Student: The target is the chaperone NapD from Alphaproteobacteria: MARELHISSLVVHARPEAADAIRPAMARLPGIEIHGEANGKFVLTLETESEQTIVDHLNTISLLDGVLAATLVFHHVEELTEAE

The starting antibody Fv, its heavy (HC) and light (LC) chains each numbered sequentially, is: VH: EVQLLESGGGLVQPGGSLRLSCAASGFTFSSFLMSWVRQAPGKGLEWVSSINPRSGYAYYADSVKGRFTISRDNSKNTLYLQMNSLRAEDTAVYYCARFLEFSHSNENLDDVWGQGTTVTVSS VL: QAVLTQPASLSASPGASASLTCTLRSGLNADVYFIYWYQQKPGSPPQYLLRYLFEEFKQQGSGVPSRFSGSKDASANAGILLISGLQSEDEADYYCMIFYGTSVVFGGGTKLTVL

Structure prediction before any mutation:
């Protein structure tokens, strides 16, 4: 069975004063890359092996203290057919 | 200099087929999502299809699903659109485009459009 | 309902400013989408102008004059393309675009007339 790689684009809005706590909490999630941050706004990509893991990460981020919204805005999939 | 050049347009009868090509140069083609966009005479821009950088997954507008197939050959820096079961409403200028999604969002790069190739579907 | 809505036409005088809107449908929040802008003159392909997510995360196209700028109006749920110091060569069709879901979506375009 071929493995799928899901690449999701996320924007997170948080209270600015919570950013220092939120940033490391998000960075510990497998597959997260933070591309930019300003004034409690975060621009992220998330690489996962399934759609369910996307949902799980969104739920985790949304429940962090100070997060006002986490929005998946774009999603694409690649098929991994070789050992990598 | 980044360039995209479409070819393969022409006149075809309804129900016919055409294959469009887009030759890419000046960038690492295999790193970017690529798209086809069309514009019917006197109308706006309509997204047709996109294909991921490594090929294998492609996305289509509802209006072309099942009739059009996007593909790419990364070794030839070329994007393709196979158009089958053509209809009069497929008449348009077809553009090849590189639109920069979030994974390139912090890069100082421009979106790029080709010159377009014209497809006319007429009896 | 269209995902992106643009007014069909807009007129403005040389030297004035034009504010072109790109409104996202109810249920979407313009504040979280990169909004891309393109200019198209008759007989030519579209040309990239700029993209805007928020002030700290934007990009101006190479060779695009600084009198073109992007912003957002949260109360209108819209992206804005501002063209200041209008010149006659700014007469063109203007399209907005977003990546949305698994798709690319364009607005219907605005024909800007400079008179």
């Amino acid at each position: 069975m071929a493995r799928e790689l899901h690449i999701s684009s996320l924007v997170v809005h948080a209270r600015p004063e919570a950013a220092d706590a939120i940033r490391p909490a998000m960075a510990r999630l497998p597959g997260i890359e933070i591309h930019g941050e300003a004034n409690g706004k975060f621009v992220l990509t998330l690489e996962t092996e399934s759609e369910q893991t996307i949902v799980d990460h969104l739920n985790t981020i949304s429940l962090l203290d100070g997060v006002l919204a986490a929005t998946l805005v774009f999603h694409h999939v690649e098929e991994l057919t070789e050992a990598e | 200099e980044v360039q995209l050049l479409e070819s393969g347009g022409g006149l075809v009868q309804p129900g016919g087929s055409l294959r469009l090509s887009c030759a890419a140069s000046g960038f690492t083609f295999s790193s970017f999502l690529m798209s086809w966009v069309r514009q019917a005479p006197g109308k706006g821009l309509e997204w047709v299809s996109s294909i991921n950088p490594r090929s294998g997954y492609a996305y289509y507008a509802d209006s072309v699903k099942g009739r059009f197939t996007i593909s790419r050959d990364n070794s030839k820096n070329t994007l393709y659109l196979q158009m089958n079961s053509l209809r009069a409403e497929d008449t348009a200028v077809y553009y090849c485009a590189r639109f920069l999604e979030f994974s390139h969002s912090n890069e100082n790069l421009d979106d790029v459009w080709g010159q377009g190739t014209t497809v006319t579907v007429s009896s | 309902q269209a995902v992106l809505t643009q007014p069909a036409s807009l007129s403005a005088s040389p030297g004035a400013s034009a504010s072109l809107t790109c409104t996202l449908r109810s249920g979407l929040n313009a504040d979280v989408y990169f909004i891309y802008w393109y200019q198209q003159k008759p007989g030519s392909p579209p040309q990239y102008l700029l993209r805007y997510l928020f002030e700290e995360f934007k990009q101006q196209g190479s060779g695009v004059p600084s009198r073109f700028s992007g912003s957002k109006d949260a109360s209108a749920n819209a992206g804005i393309l501002l063209i200041s110091g209008l010149q006659s060569e700014d007469e063109a069709d203007y399209y907005c675009m977003i990546f949305y879901g698994t798709s690319v979506v364009f607005g219907g375009g605005t024909k800007l007339t400079v008179l």

Tutor: Nothing here is measured; every structure and every effect on binding is a model's prediction.

Student: The first step puts lysine in place of HC Ser103, which grazes target His35 and Thr45 from CDR-H3. What does that do to binding?

Tutor: It strengthens predicted binding, so this design becomes the template, the best so far and the base for further mutations. Lysine still only grazes those residues, but HC Glu101 gains packing and a hydrogen bond with target His76. The benefit may be indirect.

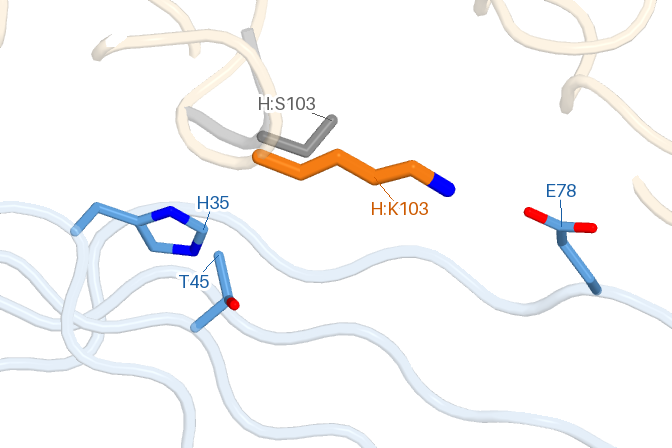
Lysine in place of HC Ser103 near target His35, Thr45 and Glu78, with the old side chain gray, the new one orange and target residues blue. The close-ups each come from a single predicted structure, whose polar contacts are dashed; some don't hold up in repeat predictions, and the text doesn't count them.

Student: LC Thr102 in CDR-L3 brushes target Phe74 and His75. What would you expect with glutamate in its place?

Tutor: Expect roughly unchanged binding; the template stays. Glutamate hydrogen-bonds to target His75, and HC Lys103 forms a salt bridge with target Glu78. The cost of stripping water from these charges may cancel the gain.

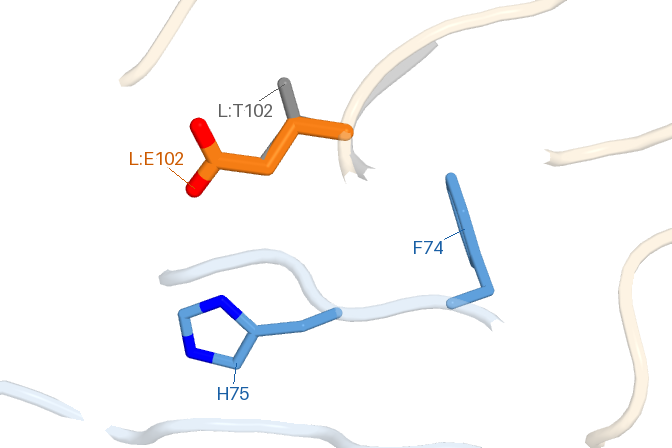
Glutamate in place of LC Thr102, beside target Phe74 and His75.

Student: HC Asn52 in CDR-H2 contacts target Glu78 and hydrogen-bonds to His76 and the Val77 backbone. LC Val32 in CDR-L1 rests on target Val11, Thr71 and Val73. How might threonine in place of HC Asn52, with tyrosine in place of LC Val32, affect binding, if at all?

Tutor: They probably strengthen it, by the prediction, and both join the template. Threonine hydrogen-bonds to target Glu78, as does the HC Gly56 backbone, while tyrosine lies against target His13 and Thr71. Either site could supply the gain.

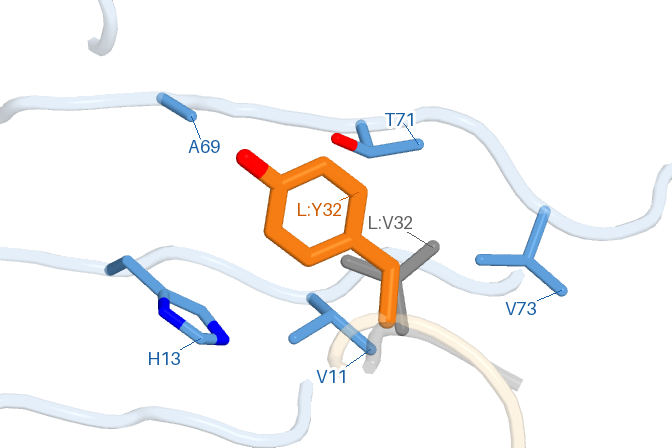
Tyrosine in place of LC Val32, among target Val11, His13, Thr71 and Val73.

Student: HC Ser55 in CDR-H2 just reaches target Glu78. What does phenylalanine in its place do?

Tutor: It weakens predicted binding, so serine stays. The ring meets target Glu79 and Leu80, and its backbone bonds to Glu78, but HC Leu33 leaves target Phe74 and HC Tyr57 loses its hydrogen bond to target Glu4. Accommodating the ring seems to shift the binder.

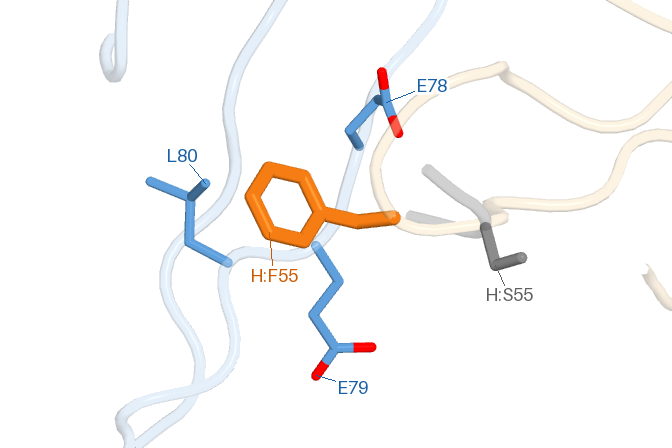
Phenylalanine in place of HC Ser55 near target Glu78, Glu79 and Leu80, with the old binder laid onto the new pose.

Student: What would you expect from tryptophan in place of LC Thr102, the residue skimming target Phe74 and His75?

Tutor: Expect weaker binding, so threonine remains. Tryptophan leans on target His75, and LC Tyr32 adds contacts with target Val11 and His13. Those gains don't explain the decline; perhaps the bulk strains CDR-L3.

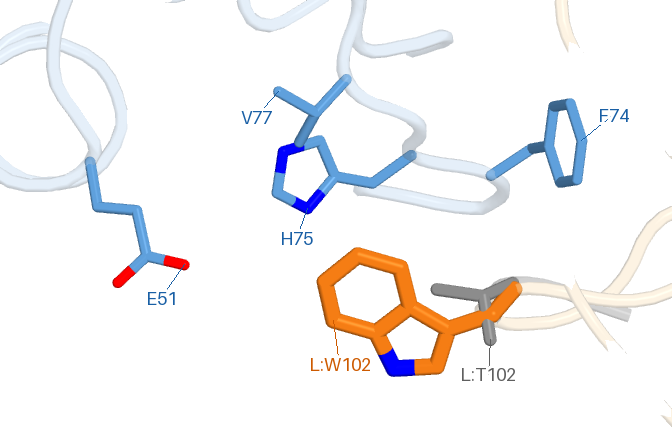
Tryptophan in place of LC Thr102, near target Phe74, His75 and Val77.

Student: LC Phe57 in CDR-L2 covers target His35, Gly36 and Val43, and LC Phe99 in CDR-L3 meets target Phe74. Tell me what you expect from tryptophan in place of LC Phe57 and isoleucine in place of LC Phe99.

Tutor: Much weaker predicted binding, and neither is kept. Both retain their partners, though HC Glu101 stops packing against target His76. Tryptophan may be too large, or isoleucine may match target Phe74 less well than an aromatic ring; this step cannot separate the two.

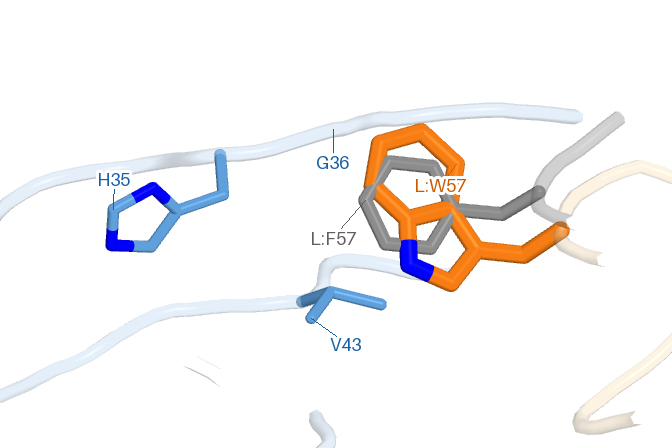
Tryptophan in place of LC Phe57, with target His35, Gly36 and Val43.

Student: HC Phe102 in CDR-H3 sits on target Ser9, Val11, Val43 and Val73. LC Glu56 in CDR-L2 touches target Ala38 and hydrogen-bonds to Asn39. What do histidine in place of HC Phe102 and asparagine in place of LC Glu56 do?

Tutor: Nothing notable; predicted binding holds steady, as does the template. Histidine gives up target Val11 and Val43 but hydrogen-bonds to Ser9. Asparagine keeps target Ala38 and loses Asn39. The new bond may offset the losses.

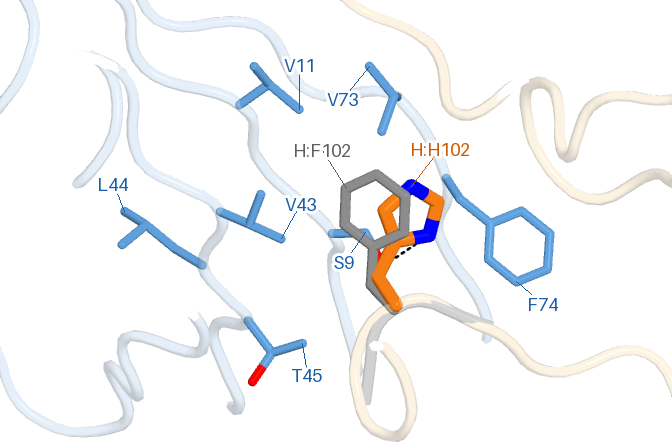
Histidine in place of HC Phe102, with target Ser9, Val11, Val43 and Val73.

Student: The backbone of HC Gly56 in CDR-H2 bonds to target Glu78, and LC Tyr32 lies against target His13 and Thr71. What would you expect with arginine in place of that glycine and threonine in place of that tyrosine?

Tutor: Expect weaker binding, and the pair is dropped. Arginine forms a salt bridge with target Glu79, but threonine hardly reaches the target. Lost packing could be responsible, as could losing glycine's backbone freedom.

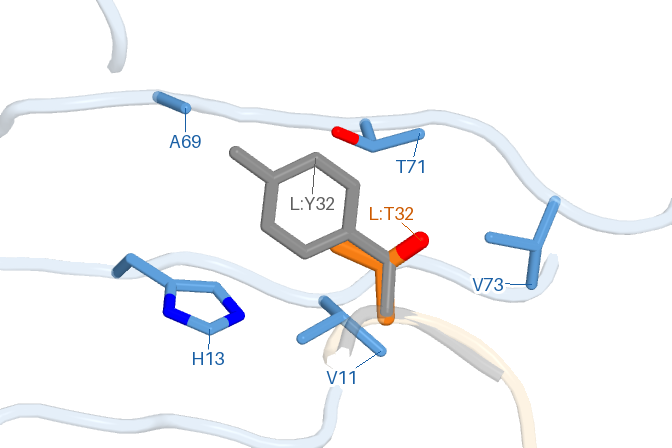
Threonine in place of LC Tyr32, near target Val11, His13, Thr71 and Val73.

Student: LC Gly101 in CDR-L3 makes backbone-to-backbone hydrogen bonds with target Val73 and His75. What should phenylalanine in its place do to binding, if anything?

Tutor: Probably weaken it, the model says, so glycine stays. The backbone bonds persist and LC Tyr32 even gains contacts, leaving no clear cause. A large ring may fit awkwardly where the loop runs so close to the target strand.

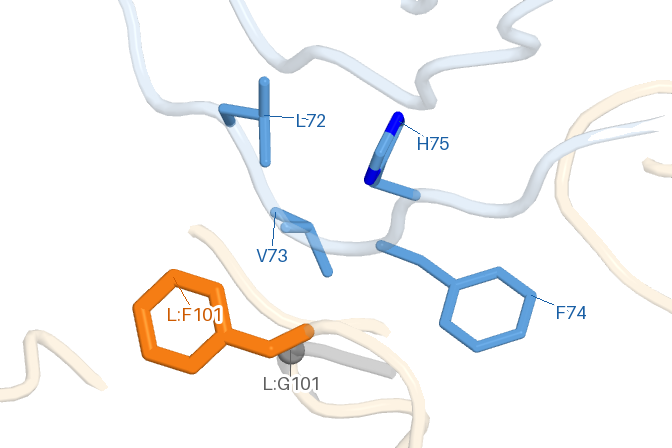
Phenylalanine in place of LC Gly101, along target Leu72 to His75.

Student: What does isoleucine in place of LC Phe57, the ring over target His35, Gly36 and Val43, do to binding?

Tutor: Predicted binding holds steady, and the template is unchanged. Isoleucine keeps target Gly36 and Val43 and trades His35 for Glu37, while HC Glu101 leaves target Phe74. A medium-sized hydrophobic side chain apparently suffices here.

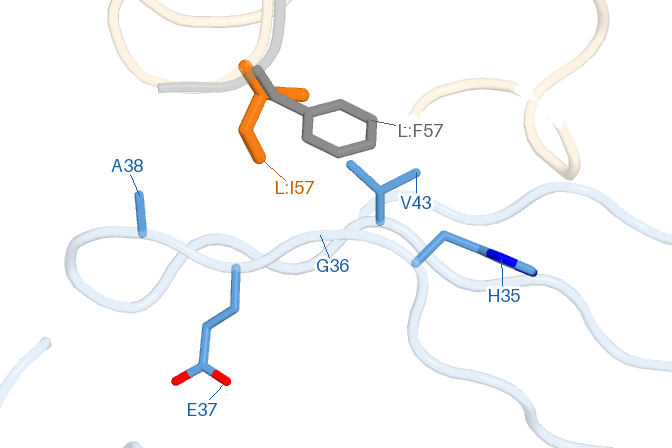
Isoleucine in place of LC Phe57, with target His35, Gly36, Glu37 and Val43.

Student: What would you expect from isoleucine in place of LC Glu56, which touches target Ala38 and bonds to Asn39?

Tutor: Expect weaker binding, so glutamate is retained. Isoleucine keeps target Ala38 but cannot bond to Asn39 in the adjoining loop. Asparagine also lost that bond, in a pair with no net penalty, so polarity may matter more than the bond itself.

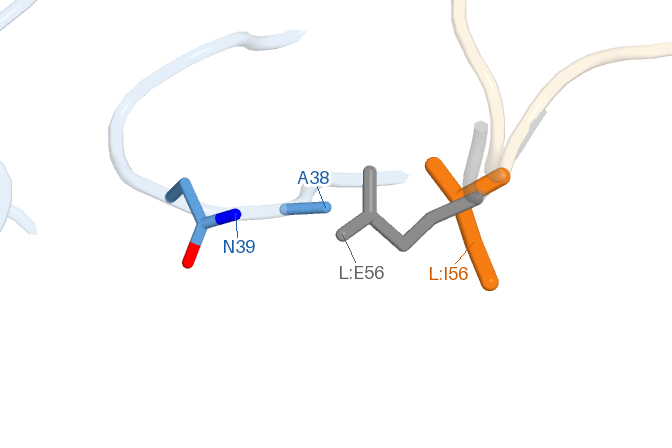
Isoleucine in place of LC Glu56, beside target Ala38 and Asn39.

Student: LC Tyr32 rests against target His13 and Thr71. Tell me what aspartate in its place is likely to do to binding.

Tutor: It is predicted to strengthen it, and aspartate enters the template. It hydrogen-bonds to both target residues while staying against Thr71. A short carboxylate plausibly suits their imidazole and hydroxyl groups better than a ring lying across them.

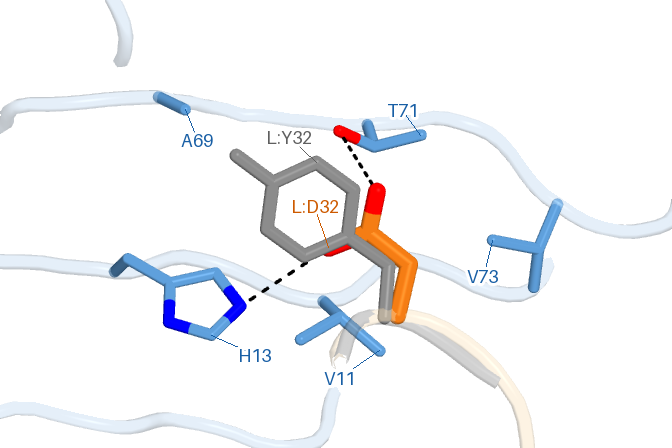
Aspartate in place of LC Tyr32, among target Val11, His13, Thr71 and Val73.

Student: LC Asp32 now bonds to target His13 and Thr71, and neighboring LC Tyr33 contacts target Val73. What do asparagine in place of LC Asp32 and arginine in place of LC Tyr33 do?

Tutor: They weaken predicted binding and are set aside. Asparagine keeps the bond to target Thr71 and touches Val11, but loses His13. Arginine stays on target Val73 and bonds to its backbone. The missing histidine bond, the lost ring or the more positive loop could each be the cost.

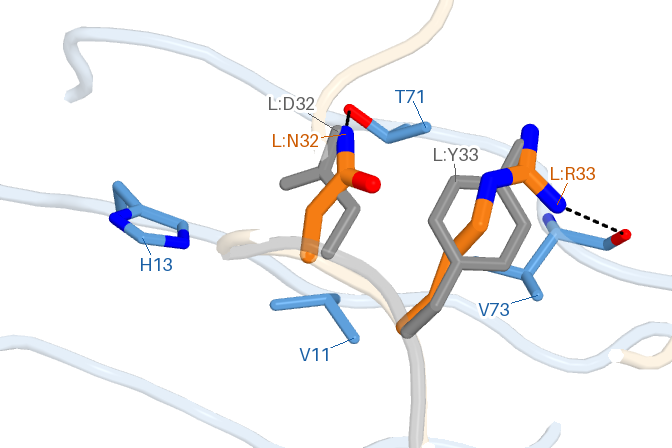
Asparagine in place of LC Asp32 and arginine in place of LC Tyr33, with target Val11, His13, Thr71 and Val73.

Student: HC Ser105 in CDR-H3 brushes target His35 and Val43, while LC Glu56 engages target Ala38 and Asn39. What would you expect with arginine in place of that serine and leucine in place of that glutamate?

Tutor: Expect far weaker binding; the template stands. Arginine only grazes target His35, and leucine keeps Ala38 without the Asn39 bond. This echoes isoleucine at LC position 56, although arginine may share the blame.

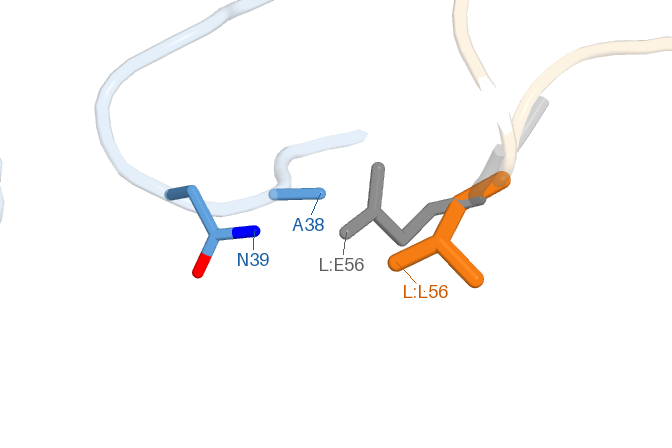
Leucine in place of LC Glu56, beside target Ala38 and Asn39.

Student: HC Arg54 in CDR-H2 lies against target Glu78 and bonds to it through its own backbone. What should lysine in its place do to binding, if anything?

Tutor: Probably nothing, according to the model, so arginine stays. Lysine preserves the charge, packing and backbone bond, suggesting that arginine's particular head group is dispensable.

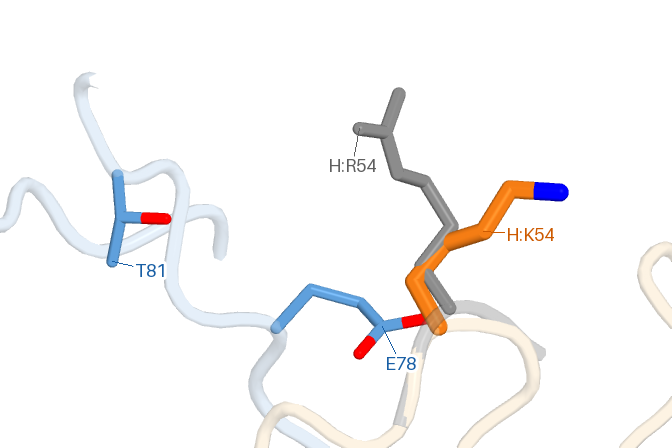
Lysine in place of HC Arg54, near target Glu78 and Thr81.

Student: HC Tyr57 in CDR-H2 hydrogen-bonds to target Glu4 and rests on Val77; HC Ser105 skims target His35 and Val43. What do arginine in place of HC Tyr57 and leucine in place of HC Ser105 do?

Tutor: They strengthen predicted binding, and both join the template. Arginine keeps target Val77 and forms salt bridges with Glu4 and Glu79. HC Ser55 gains hydrogen bonds to target Glu78 as HC Gly56 loses its own. Leucine makes no lasting target contact, so charge pairing is the likelier explanation, but neither mutation is isolated.

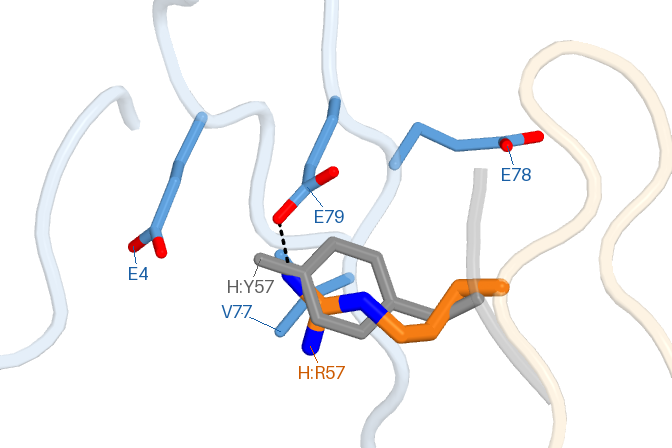
Arginine in place of HC Tyr57, with target Glu4, Val77, Glu78 and Glu79.

Student: HC Pro53 in CDR-H2 lightly touches target His76 and Glu78, and HC Phe102 covers target Ser9, Val11, Val43 and Val73. What would you expect with serine in place of HC Pro53 and proline in place of HC Phe102?

Tutor: Expect about the same binding, so neither is adopted. Proline retains only target Ser9, and HC Arg57 loses its bridge to target Glu4. Meanwhile, serine's backbone bonds to target Glu78, and HC Lys103 settles against target His35 and Thr45. Gains and losses appear to balance.

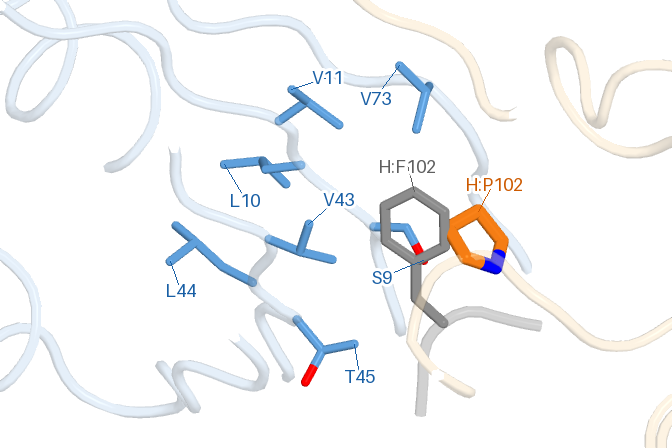
Proline in place of HC Phe102, with target Ser9, Val11, Val43 and Val73.

Student: HC Lys103 grazes target His35 and Thr45, and LC Gly101 pairs with the backbone of target Val73 and His75. Tell me what you expect from phenylalanine in place of that lysine and serine in place of that glycine.

Tutor: Little change in predicted binding, and the template stays. Phenylalanine reaches target Ile7, and serine preserves the backbone bonds. Unless opposing effects cancel, HC position 103 needs no positive charge and LC position 101 accepts a small side chain.

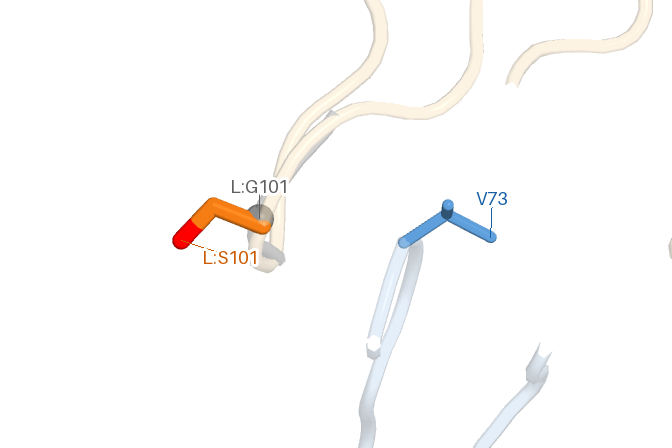
Serine in place of LC Gly101, beside target Val73.

Student: Which design comes out best overall?

Tutor: The current template: VH: EVQLLESGGGLVQPGGSLRLSCAASGFTFSSFLMSWVRQAPGKGLEWVSSITPRSGRAYYADSVKGRFTISRDNSKNTLYLQMNSLRAEDTAVYYCARFLEFKHLNENLDDVWGQGTTVTVSS VL: QAVLTQPASLSASPGASASLTCTLRSGLNADDYFIYWYQQKPGSPPQYLLRYLFEEFKQQGSGVPSRFSGSKDASANAGILLISGLQSEDEADYYCMIFYGTSVVFGGGTKLTVL

It has threonine in place of HC Asn52, arginine in place of HC Tyr57, lysine in place of HC Ser103, leucine in place of HC Ser105 and aspartate in place of LC Val32. Its predicted binding is far better than the starting design's, and its interface is modelled with confidence.

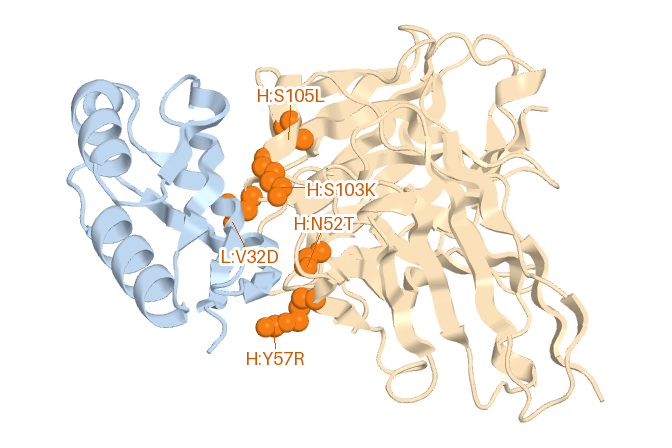
The whole final complex, with the target pale blue, the binder pale orange and side chains that differ from the start as orange spheres.

Student: What does this target want from a binder?

Tutor: The predictions favor hydrogen-bonding and positive groups in CDR-H2, facing target Glu4, Glu78 and Glu79. That means small polar residues at HC positions 52 and 55 and arginine at 57, though HC Thr52 and Arg57 each arrive with another mutation. Single mutations support lysine over serine at HC position 103, and aspartate at LC position 32, bonding to target His13 and Thr71.

They also favor a small residue at LC position 101, pairing with the backbone of target Val73 and His75; a polar one at LC position 56, near target Asn39; and phenylalanine or isoleucine at LC position 57, over target Val43. LC Phe99 against target Phe74 seems worth keeping. HC Phe102 covers a valine-rich target patch, yet is replaceable in paired mutations.

They disfavor large rings at HC position 55 and LC positions 101 and 102, and aliphatic side chains at LC position 56. Those rings all bring new contacts while weakening predicted binding, so a side chain's fit in size and polarity seems to matter more than how much it touches.